Mutations in a nanobody against cytochrome c

How can a binder grip a surface that mixes hydrophobic side chains, acidic groups and the exposed backbone of a strand? Covering nonpolar atoms is favorable, but polar groups that give up water need new partners. This is the problem posed by a site on cytochrome c from an uncultured Thiotrichaceae bacterium. All structures and changes in binding here come from computation, not experiment.

Target sequence: MMKIWKILLATLLLLPGYAGAESEPATNEENEAMTISLDSPYDFDETVQTLRSVIEAHNFRTFPDRFLEQGLIDELSVNQRQLSIRFCNFNKLYEALKMEPRLGVLLPCAITVMENEDGDVKLVTANIKAMSRLFDNDQISDLMTELQDSYEAILEEVTF

Starting nanobody (VHH): QVQLVESGGGLVQAGGSLRLSCAASGSTSGIYVMGWYRQAPGKQREVVATSNSSGSTKYADSVKGRFTISRDNDKNTVDLQMNNLKPEDTADYYCRASKLLPSGNSDTYWGQGTQVTVSS

Structure prediction before any mutation:
């Protein structure tokens, strides 16, 4: 049982656990992760407030919170510390859908803020650049990179 | 795995200064934020200051203008210069770092803490 993954795993095991400084994440791992989850140093309410402001500062428009979250409160009386903020830039959304209509399953993006039972707060979003490669459409590559870079900049600004 | 080691705590008179240092070692690639927290006796742990990998900083309102966070990406250190210290700054100070993993998840690491006591 000799797998190509065994060679890659041996390299990763030597780098992170034993070699320390040898890990280089700028290759395949960034492009293969389908979601990005960052820890927030702030509580849930402050994280959500900052996220809304930062999204708008990056020229995105947020949608109202009454789709999923309001339904959970109204229908199930769930007091859940999880909120998905959906947002878009309509011009960029239109451009993307012209080039690749199947992007409608990925866009508009959301960033979900969640708090666990210990009070730890996380933000999660899709890696739309990585997911969009499934369509095998090179025309969208630059736009998906631009949008993903914007989403990661938003996350970095909120989580510092 | 990331290890965080704090230093620089101690006893200081009100109005004085201290510099805290935190060194990260181990698998430090992917650290996207480092920062300082504090916990006074009987109180919740709170954020004091944070710095991201781009060098941007944030501060709690109670320390703005008195504390300065600085980060050295080459040495994987984050320092907190604390000036004009007040008795209410007395607390255990903790270093925190969060790292983005290749899987897309993140992990958060804490130091052991260093005591700061400000006498009046």
């Amino acid at each position: 049982m000799m797998k190509i993954w065994k060679i890659l795993l041996a390299t990763l095991l030597l780098l992170p656990g034993y070699a320390g400084a040898e890990s280089e994440p700028a290759t395949n791992e960034e492009n293969e992760a389908m979601t990005i989850s960052l820890d927030s140093p702030y509580d849930f309410d402050e994280t959500v407030q900052t996220l809304r402001s930062v999204i708008e500062a990056h020229n995105f428009r947020t949608f109202p919170d009454r789709f999923l979250e309001q339904g959970l409160i109204d229908e199930l009386s769930v007091n859940q510390r999880q909120l998905s903020i959906r947002f878009c830039n309509f011009n960029k959304l239109y451009e993307a859908l012209k080039m690749e209509p199947r992007l409608g399953v990925l866009l508009p993006c959301a960033i979900t803020v969640m708090e666990n039972e210990d009070g730890d707060v996380k933000l999660v979003t899709a890696n739309i650049k990585a997911m969009s490669r499934l369509f095998d459409n090179d025309q969208i590559s630059d736009l998906m990179t631009e949008l993903q870079d914007s989403y990661e900049a938003i996350l970095e600004e909120v989580t510092f | 795995q990331v290890q965080l080691v704090e230093s620089g705590g101690g006893l200081v008179q009100a109005g004085g200064s201290l510099r805290l240092s935190c060194a990260a070692s181990g698998s430090t690639s992917g650290i996207y934020v480092m920062g300082w927290y504090r916990q006074a006796p009987g109180k919740q742990r709170e954020v004091v200051a944070t710095s991201n990998s781009s060098g941007s900083t944030k501060y709690a309102d109670s320390v703005k203008g008195r504390f300065t966070i600085s980060r050295d990406n080459d040495k994987n250190t984050v320092d907190l210069q604390m000036n004009n210290l007040k008795p209410e700054d007395t607390a255990d100070y903790y270093c925190r770092a969060s790292k983005l993993l290749p899987s897309g998840n993140s992990d958060t690491y804490w130091g052991q803490g260093t005591q700061v006591t400000v006498s009046s």

Numbering runs sequentially along each chain, with no antibody scheme. Target residues are labelled as such, and all others belong to the binder.

At the start, CDR3 lies along the target strand from I36 to D39. V33 of CDR1 and much of CDR2 surround target F160, while framework residues Y37 and V47 cover target P41 and Y42. Each variant is made from, and compared with, the best design so far, initially the starting nanobody.

1. What is the expected affinity change for the S27P variant? Result: None to speak of, and the mutation is not kept. Neither serine nor proline at this CDR1 position makes lasting contact with the target. Proline restricts the backbone, but the loop appears to tolerate that without benefiting.

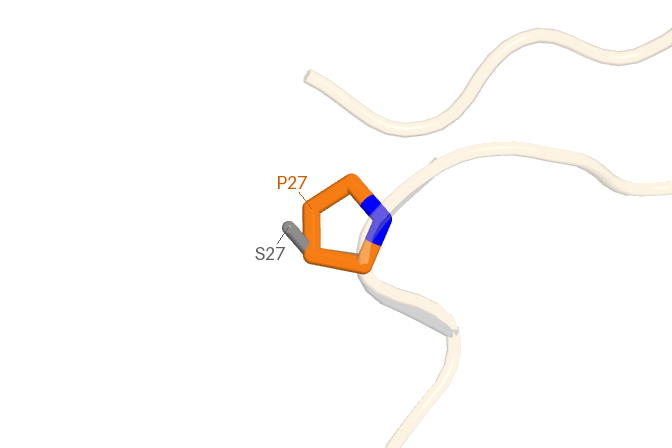
S27P is shown with the old side chain gray and the new one orange; target residues, blue in close-ups, are too distant to appear. These views use one predicted model apiece and draw its polar contacts as dashes; the text goes by what most predictions agree on, which may be fewer bonds.

2. Evaluate the effect of L100I on the affinity of the binder for the target. Result: Predicted affinity decreases, so leucine stays. L100 in CDR3 rests against target I36 and L38, whereas isoleucine only grazes target S37 and L38. S53 also loses its hydrogen bond to target E156. Branching closer to the backbone probably fits this patch less well, despite similar hydrophobicity.

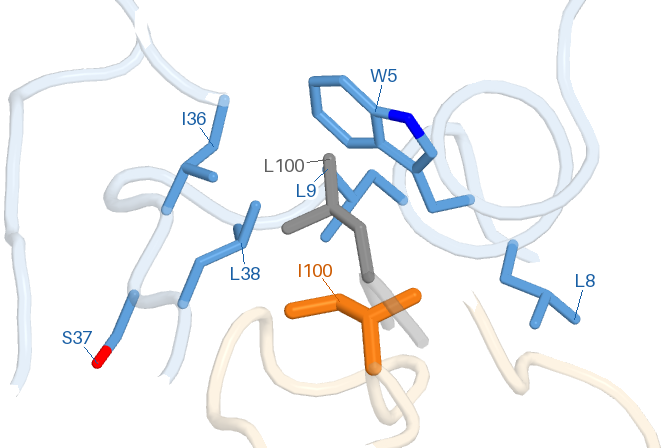
L100I is shown with target residues including I36, S37 and L38.

3. Does binding to the target get worse or better with the L100G variant? Result: Much worse, by prediction, and it is dropped. The variant cannot be placed reliably on the target. Glycine removes the side chain that covers target I36 and L38, and may also make CDR3 floppier.

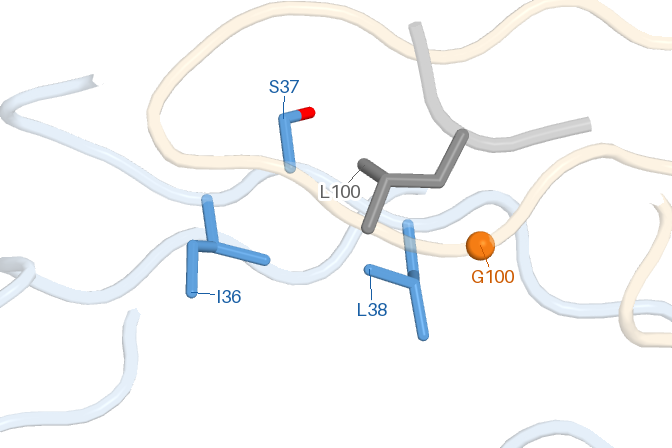
L100G is shown beside target I36, S37 and L38.

4. Say what T50D/G104T does to the interaction with the target. Result: It greatly loosens the modelled interaction, and neither mutation is kept. Beforehand, T50 in CDR2 touches target F160, and G104 in CDR3 forms a backbone hydrogen bond with target S37. Afterward, no dependable binding arrangement emerges. A charge beside a nonpolar ring could be costly, as could replacing a flexible glycine, but the effects are not separated here.

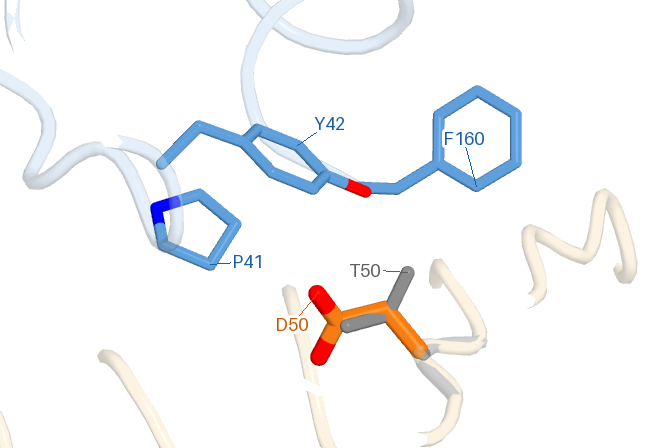
T50D is shown with target P41, Y42 and F160.

5. Is Y32F/G104D a gain-of-affinity pair? Result: No, computed affinity falls sharply, and the pair is discarded. Y32 in CDR1 lies against target L38 and hydrogen-bonds to the backbone of target D39. Phenylalanine lacks its hydroxyl, while aspartate adds bulk and charge where G104 meets the target strand. The variant's placement is uncertain, and neither mutation can be singled out.

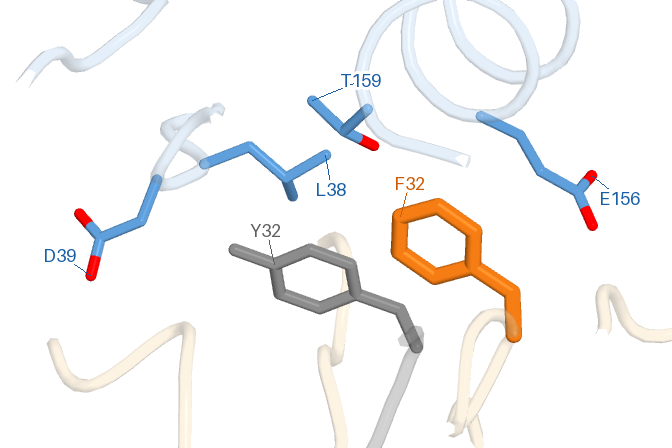
Y32F is shown with target L38, D39, E156 and T159.

6. Explain what N52Y does to binding. Result: It is predicted to impair binding, so asparagine stays. N52 in CDR2 sits against target E156 and F160. Tyrosine instead meets target E152 and A153, with the nanobody docked differently. The larger ring may not fit the original arrangement around target F160.

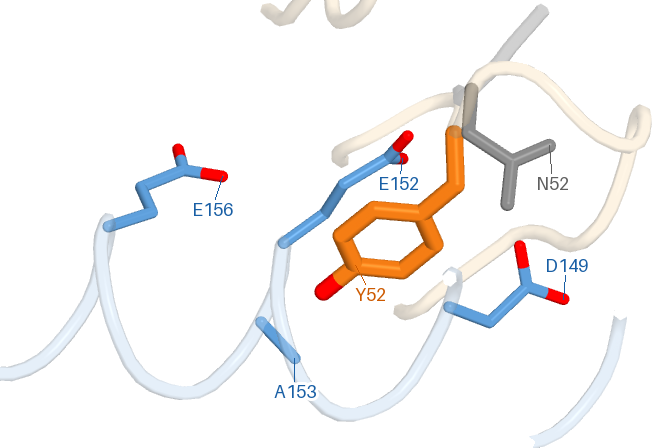
N52Y is shown with target D149, E152, A153 and E156.

7. What is the expected affinity change for the G104M variant? Result: A large decrease, so glycine remains. Methionine reaches target I36 and E152 but gives up the backbone pairing with target S37. The binder shifts, and although N105 gains a hydrogen bond to that backbone, Y32 loses its bond to target D39, and N52 and S53 lose their contacts with target E156. The new packing apparently cannot repay this disruption.

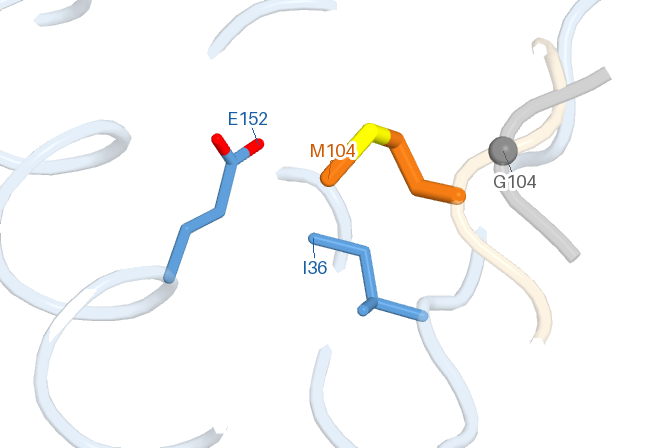
G104M is shown with target I36 and E152.

8. Evaluate the effect of S106F on affinity for the target. Result: Predicted affinity decreases greatly, and the variant is set aside. S106 in CDR3 hydrogen-bonds to the backbone of target S37 and touches target L38. Phenylalanine yields no trustworthy complex, so its contacts cannot explain the loss. One possibility is that a ring with no polar group is poorly suited to these partly polar surroundings.

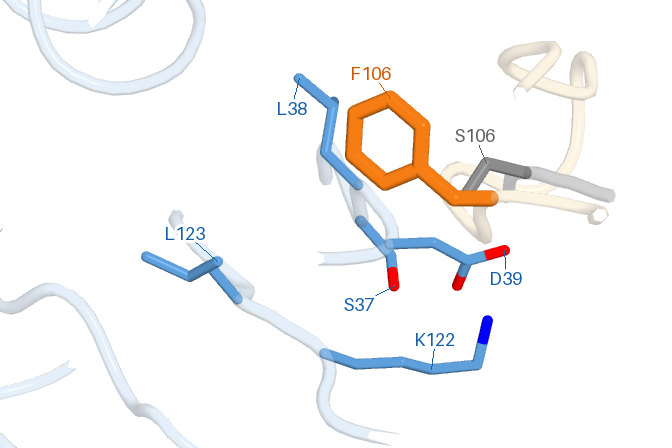
S106F is shown with target S37, L38, D39, K122 and L123.

9. Does binding get worse or better with the L100R variant? Result: Better, by prediction, making this the best design so far. Arginine gives up leucine's contact with target I36, keeps target L38 and forms salt bridges with target E152 and E156. Its hydrocarbon stem and positive tip seem well matched to a hydrophobic patch bordered by acids. As the binder shifts, Y32 trades its bond to target D39 for packing against target E156, which N52 and S53 release, and R96 bonds to the backbone of target T159.

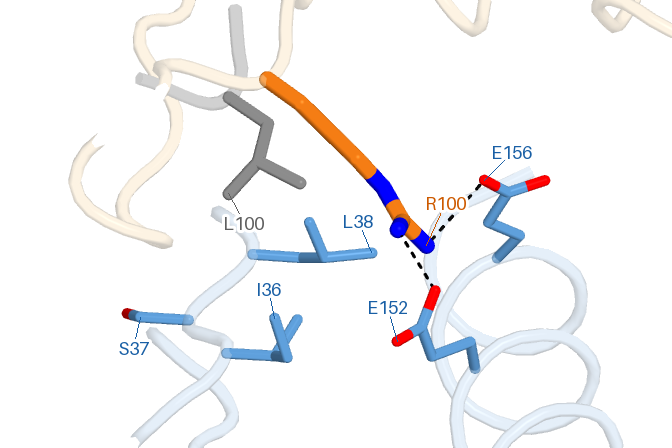
L100R is shown with target I36, S37, L38, E152 and E156.

10. Say what Y32Q/S106M does to the interaction. Result: It is expected to loosen it severely, and is not carried forward. Glutamine removes the ring lying against target L38 and E156. Methionine replaces a serine that hydrogen-bonds to the backbone of target S37 and D39. With no convincing placement for the variant, either change or both could be responsible.

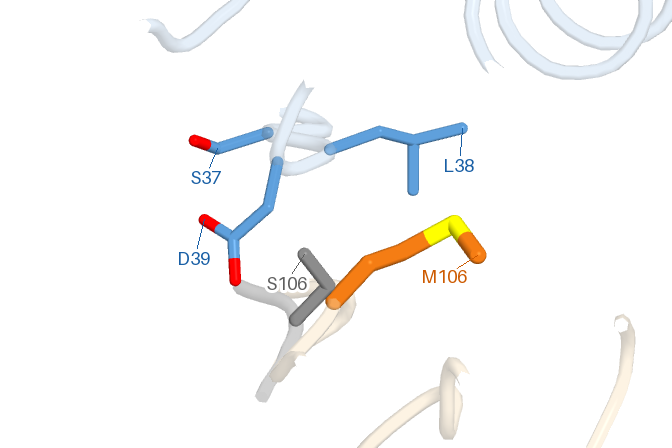
S106M is shown with target S37, L38 and D39.

11. Is S106D a gain-of-affinity substitution? Result: No, it greatly reduces computed affinity and is rejected. Aspartate retains hydrogen bonds to the backbone of target S37 and D39 and still touches target L38, but its negative charge sits close to that of target D39. Repulsion is the likely cost, and Y32 also loses contact with target L38.

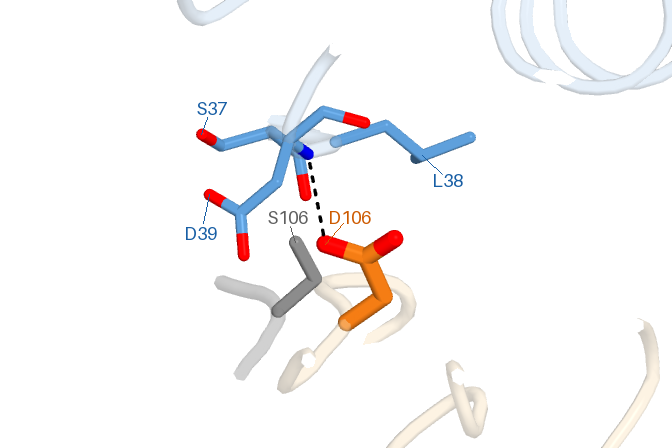
S106D is shown with target S37, L38 and D39.

12. Explain what Y32S does to binding. Result: It badly impairs modelled binding, so tyrosine stays. The ring spans target L38 and E156, whereas serine only brushes the latter. G104, S106 and T108 lose hydrogen bonds along the target strand, although N105 gains a bond there. This suggests that the ring helps hold CDR3 in place as well as making its own contacts.

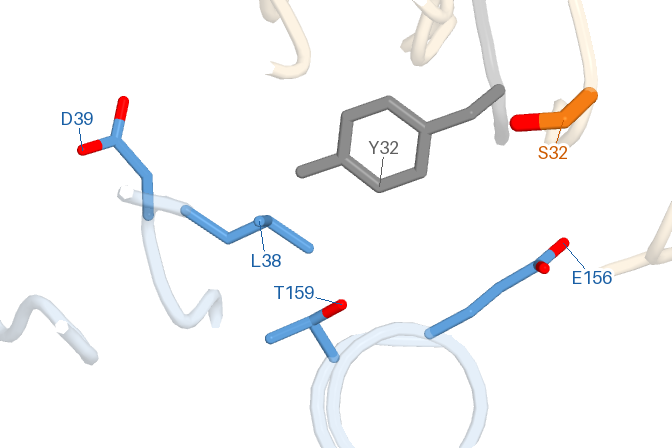
Y32S is shown with target L38, D39, E156 and T159.

13. What is the expected affinity change for the N105D variant? Result: Essentially none, and the best design so far is unchanged. N105 in CDR3 hardly reaches target S37, while aspartate forms a salt bridge with target K122. S106 gains a hydrogen bond to target D39, and W110 loses contact with target P41. These changes may cancel, or the bridge may merely repay the cost of taking its charges out of water.

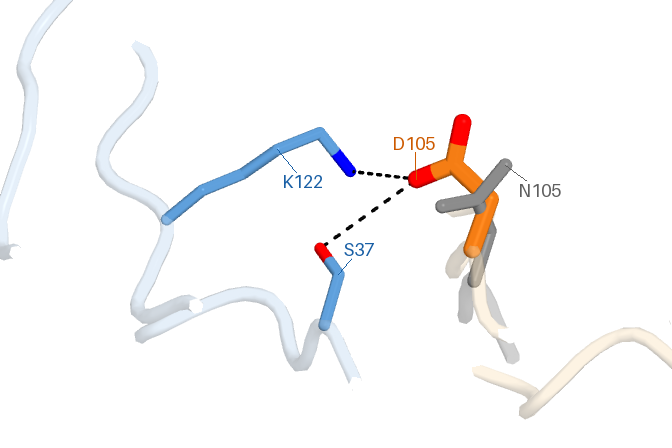
N105D is shown with target S37 and K122.

14. Evaluate the effect of K58R/N105D on affinity. Result: Predicted affinity increases, and both mutations join L100R in the best design so far. Like lysine, R58 in CDR2 lies against target F160, but it also hydrogen-bonds to the backbone of target E157 and F160. D105 again pairs with target K122. Y32, Y37 and R96 gain bonds to the target backbone from D39 to P41, while some contacts lapse, including the backbone pairing of S106 with target S37. Since N105D alone changes little, arginine's broad array of hydrogen-bond donors probably drives the gain, perhaps with help from D105.

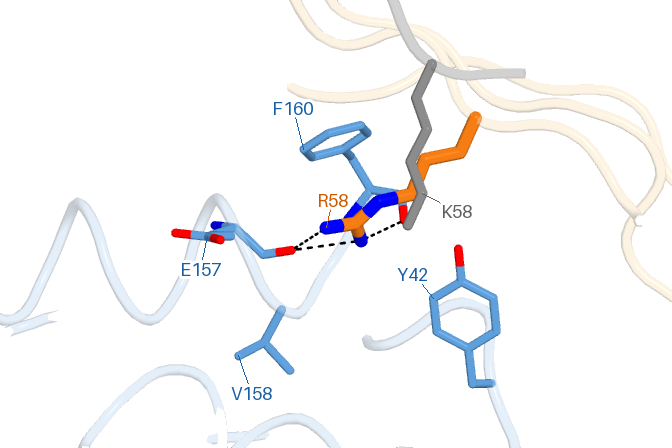
K58R is shown with target Y42, E157, V158 and F160.

15. Does binding get worse or better with the S106Y variant? Result: Better, according to the prediction, and this becomes the best design so far. Serine here touches target L38 and bonds to target D39 and K122. Tyrosine covers target I36, L38 and E156 and hydrogen-bonds to that glutamate. The binder shifts, losing the recently gained bonds of Y32, Y37 and R96, while Y32 engages target E156 and T159. The hydroxyl may explain the contrast with phenylalanine, but S106F is tried without the other retained mutations, so context could matter too.

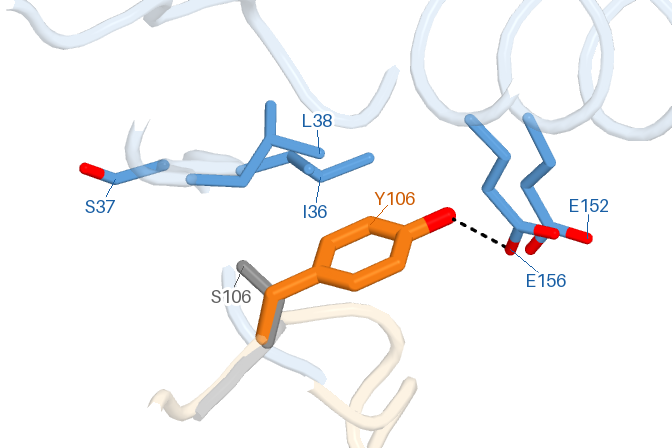
S106Y is shown with target I36, S37, L38, E152 and E156.

16. Say what S56L/R96A does to the interaction. Result: Nothing notable; the modelled interaction holds, and the pair is not adopted. Leucine at CDR2 position 56 touches target F160, as serine does. Alanine at CDR3 position 96 loses arginine's hydrogen bond to the backbone of target D39, while Q44 gains a bond to that of target D118. Both positions may be tolerant, or opposing effects may cancel.

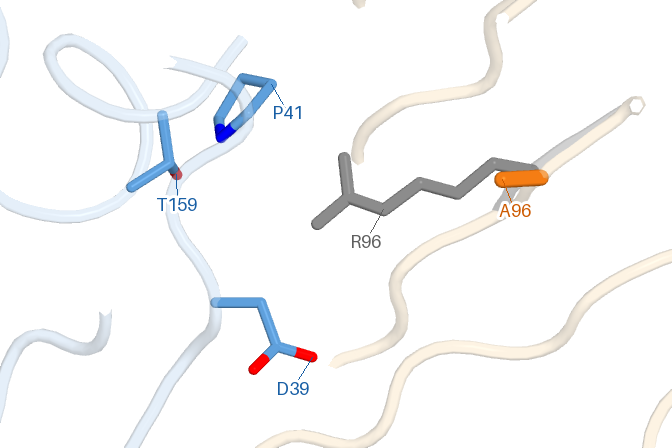
R96A is shown with target D39, P41 and T159.

17. Is R58V a gain-of-affinity substitution? Result: No, expected affinity drops steeply, and arginine stays. The variant has no well-defined position on the target. Short, nonpolar valine presumably cannot replace arginine's hydrogen bonds to the backbone of target E157 and F160, and may cover the phenylalanine less well.

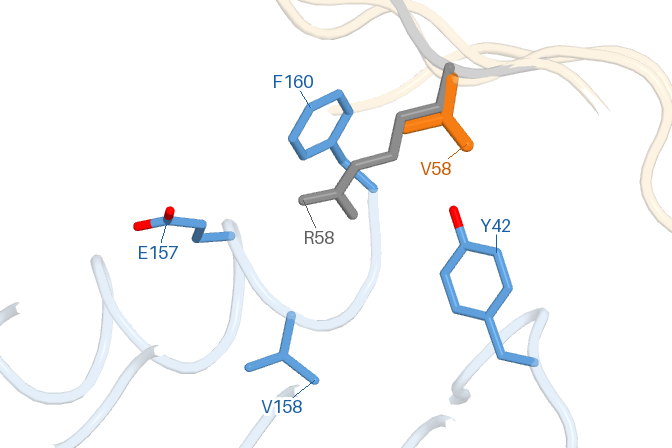
R58V is shown with target Y42, E157, V158 and F160.

The best design overall is K58R/L100R/N105D/S106Y. It is predicted to bind far better than the starting nanobody, with a confidently modelled interface.

Final sequence: QVQLVESGGGLVQAGGSLRLSCAASGSTSGIYVMGWYRQAPGKQREVVATSNSSGSTRYADSVKGRFTISRDNDKNTVDLQMNNLKPEDTADYYCRASKRLPSGDYDTYWGQGTQVTVSS

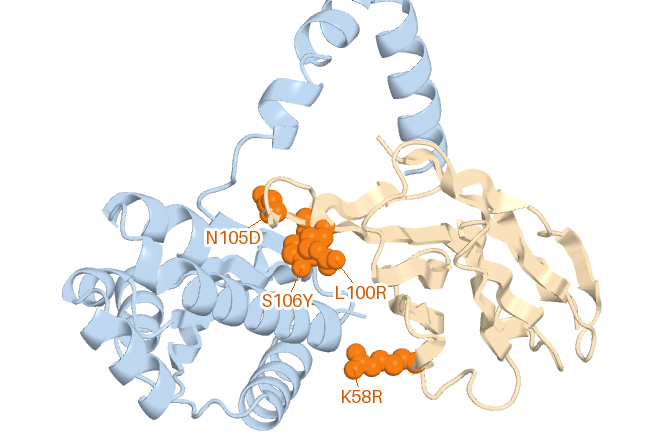
The final complex is shown with the target pale blue, the binder pale orange and the side chains that differ from the start as orange spheres.

The predictions favor side chains that combine nonpolar packing with a polar tip. Arginine at position 100 reaches target E152 and E156, and tyrosine at 106 covers target I36 and L38 while bonding to target E156. Tyrosine at 32 adds packing beside them and a hydrogen bond to target T159. Arginine at 58 bonds to the backbone at the target's end, where V33, T50, N52 and S56 surround target F160. Framework Y37 and V47 cover target P41 and Y42. D105 finally contacts target A33 and S37 instead of target K122, and shows no benefit alone.

The predictions disfavor shrinking positions 32, 58 or 100, and likewise isoleucine at 100, tyrosine at 52, and aspartate or phenylalanine at 106 in the settings tried. They also favor keeping glycine at 104, although only methionine is tested there alone. Overall, they point to a binder that covers the hydrophobic patches while offering positive charge or hydrogen-bond donors to the acids and backbone around them.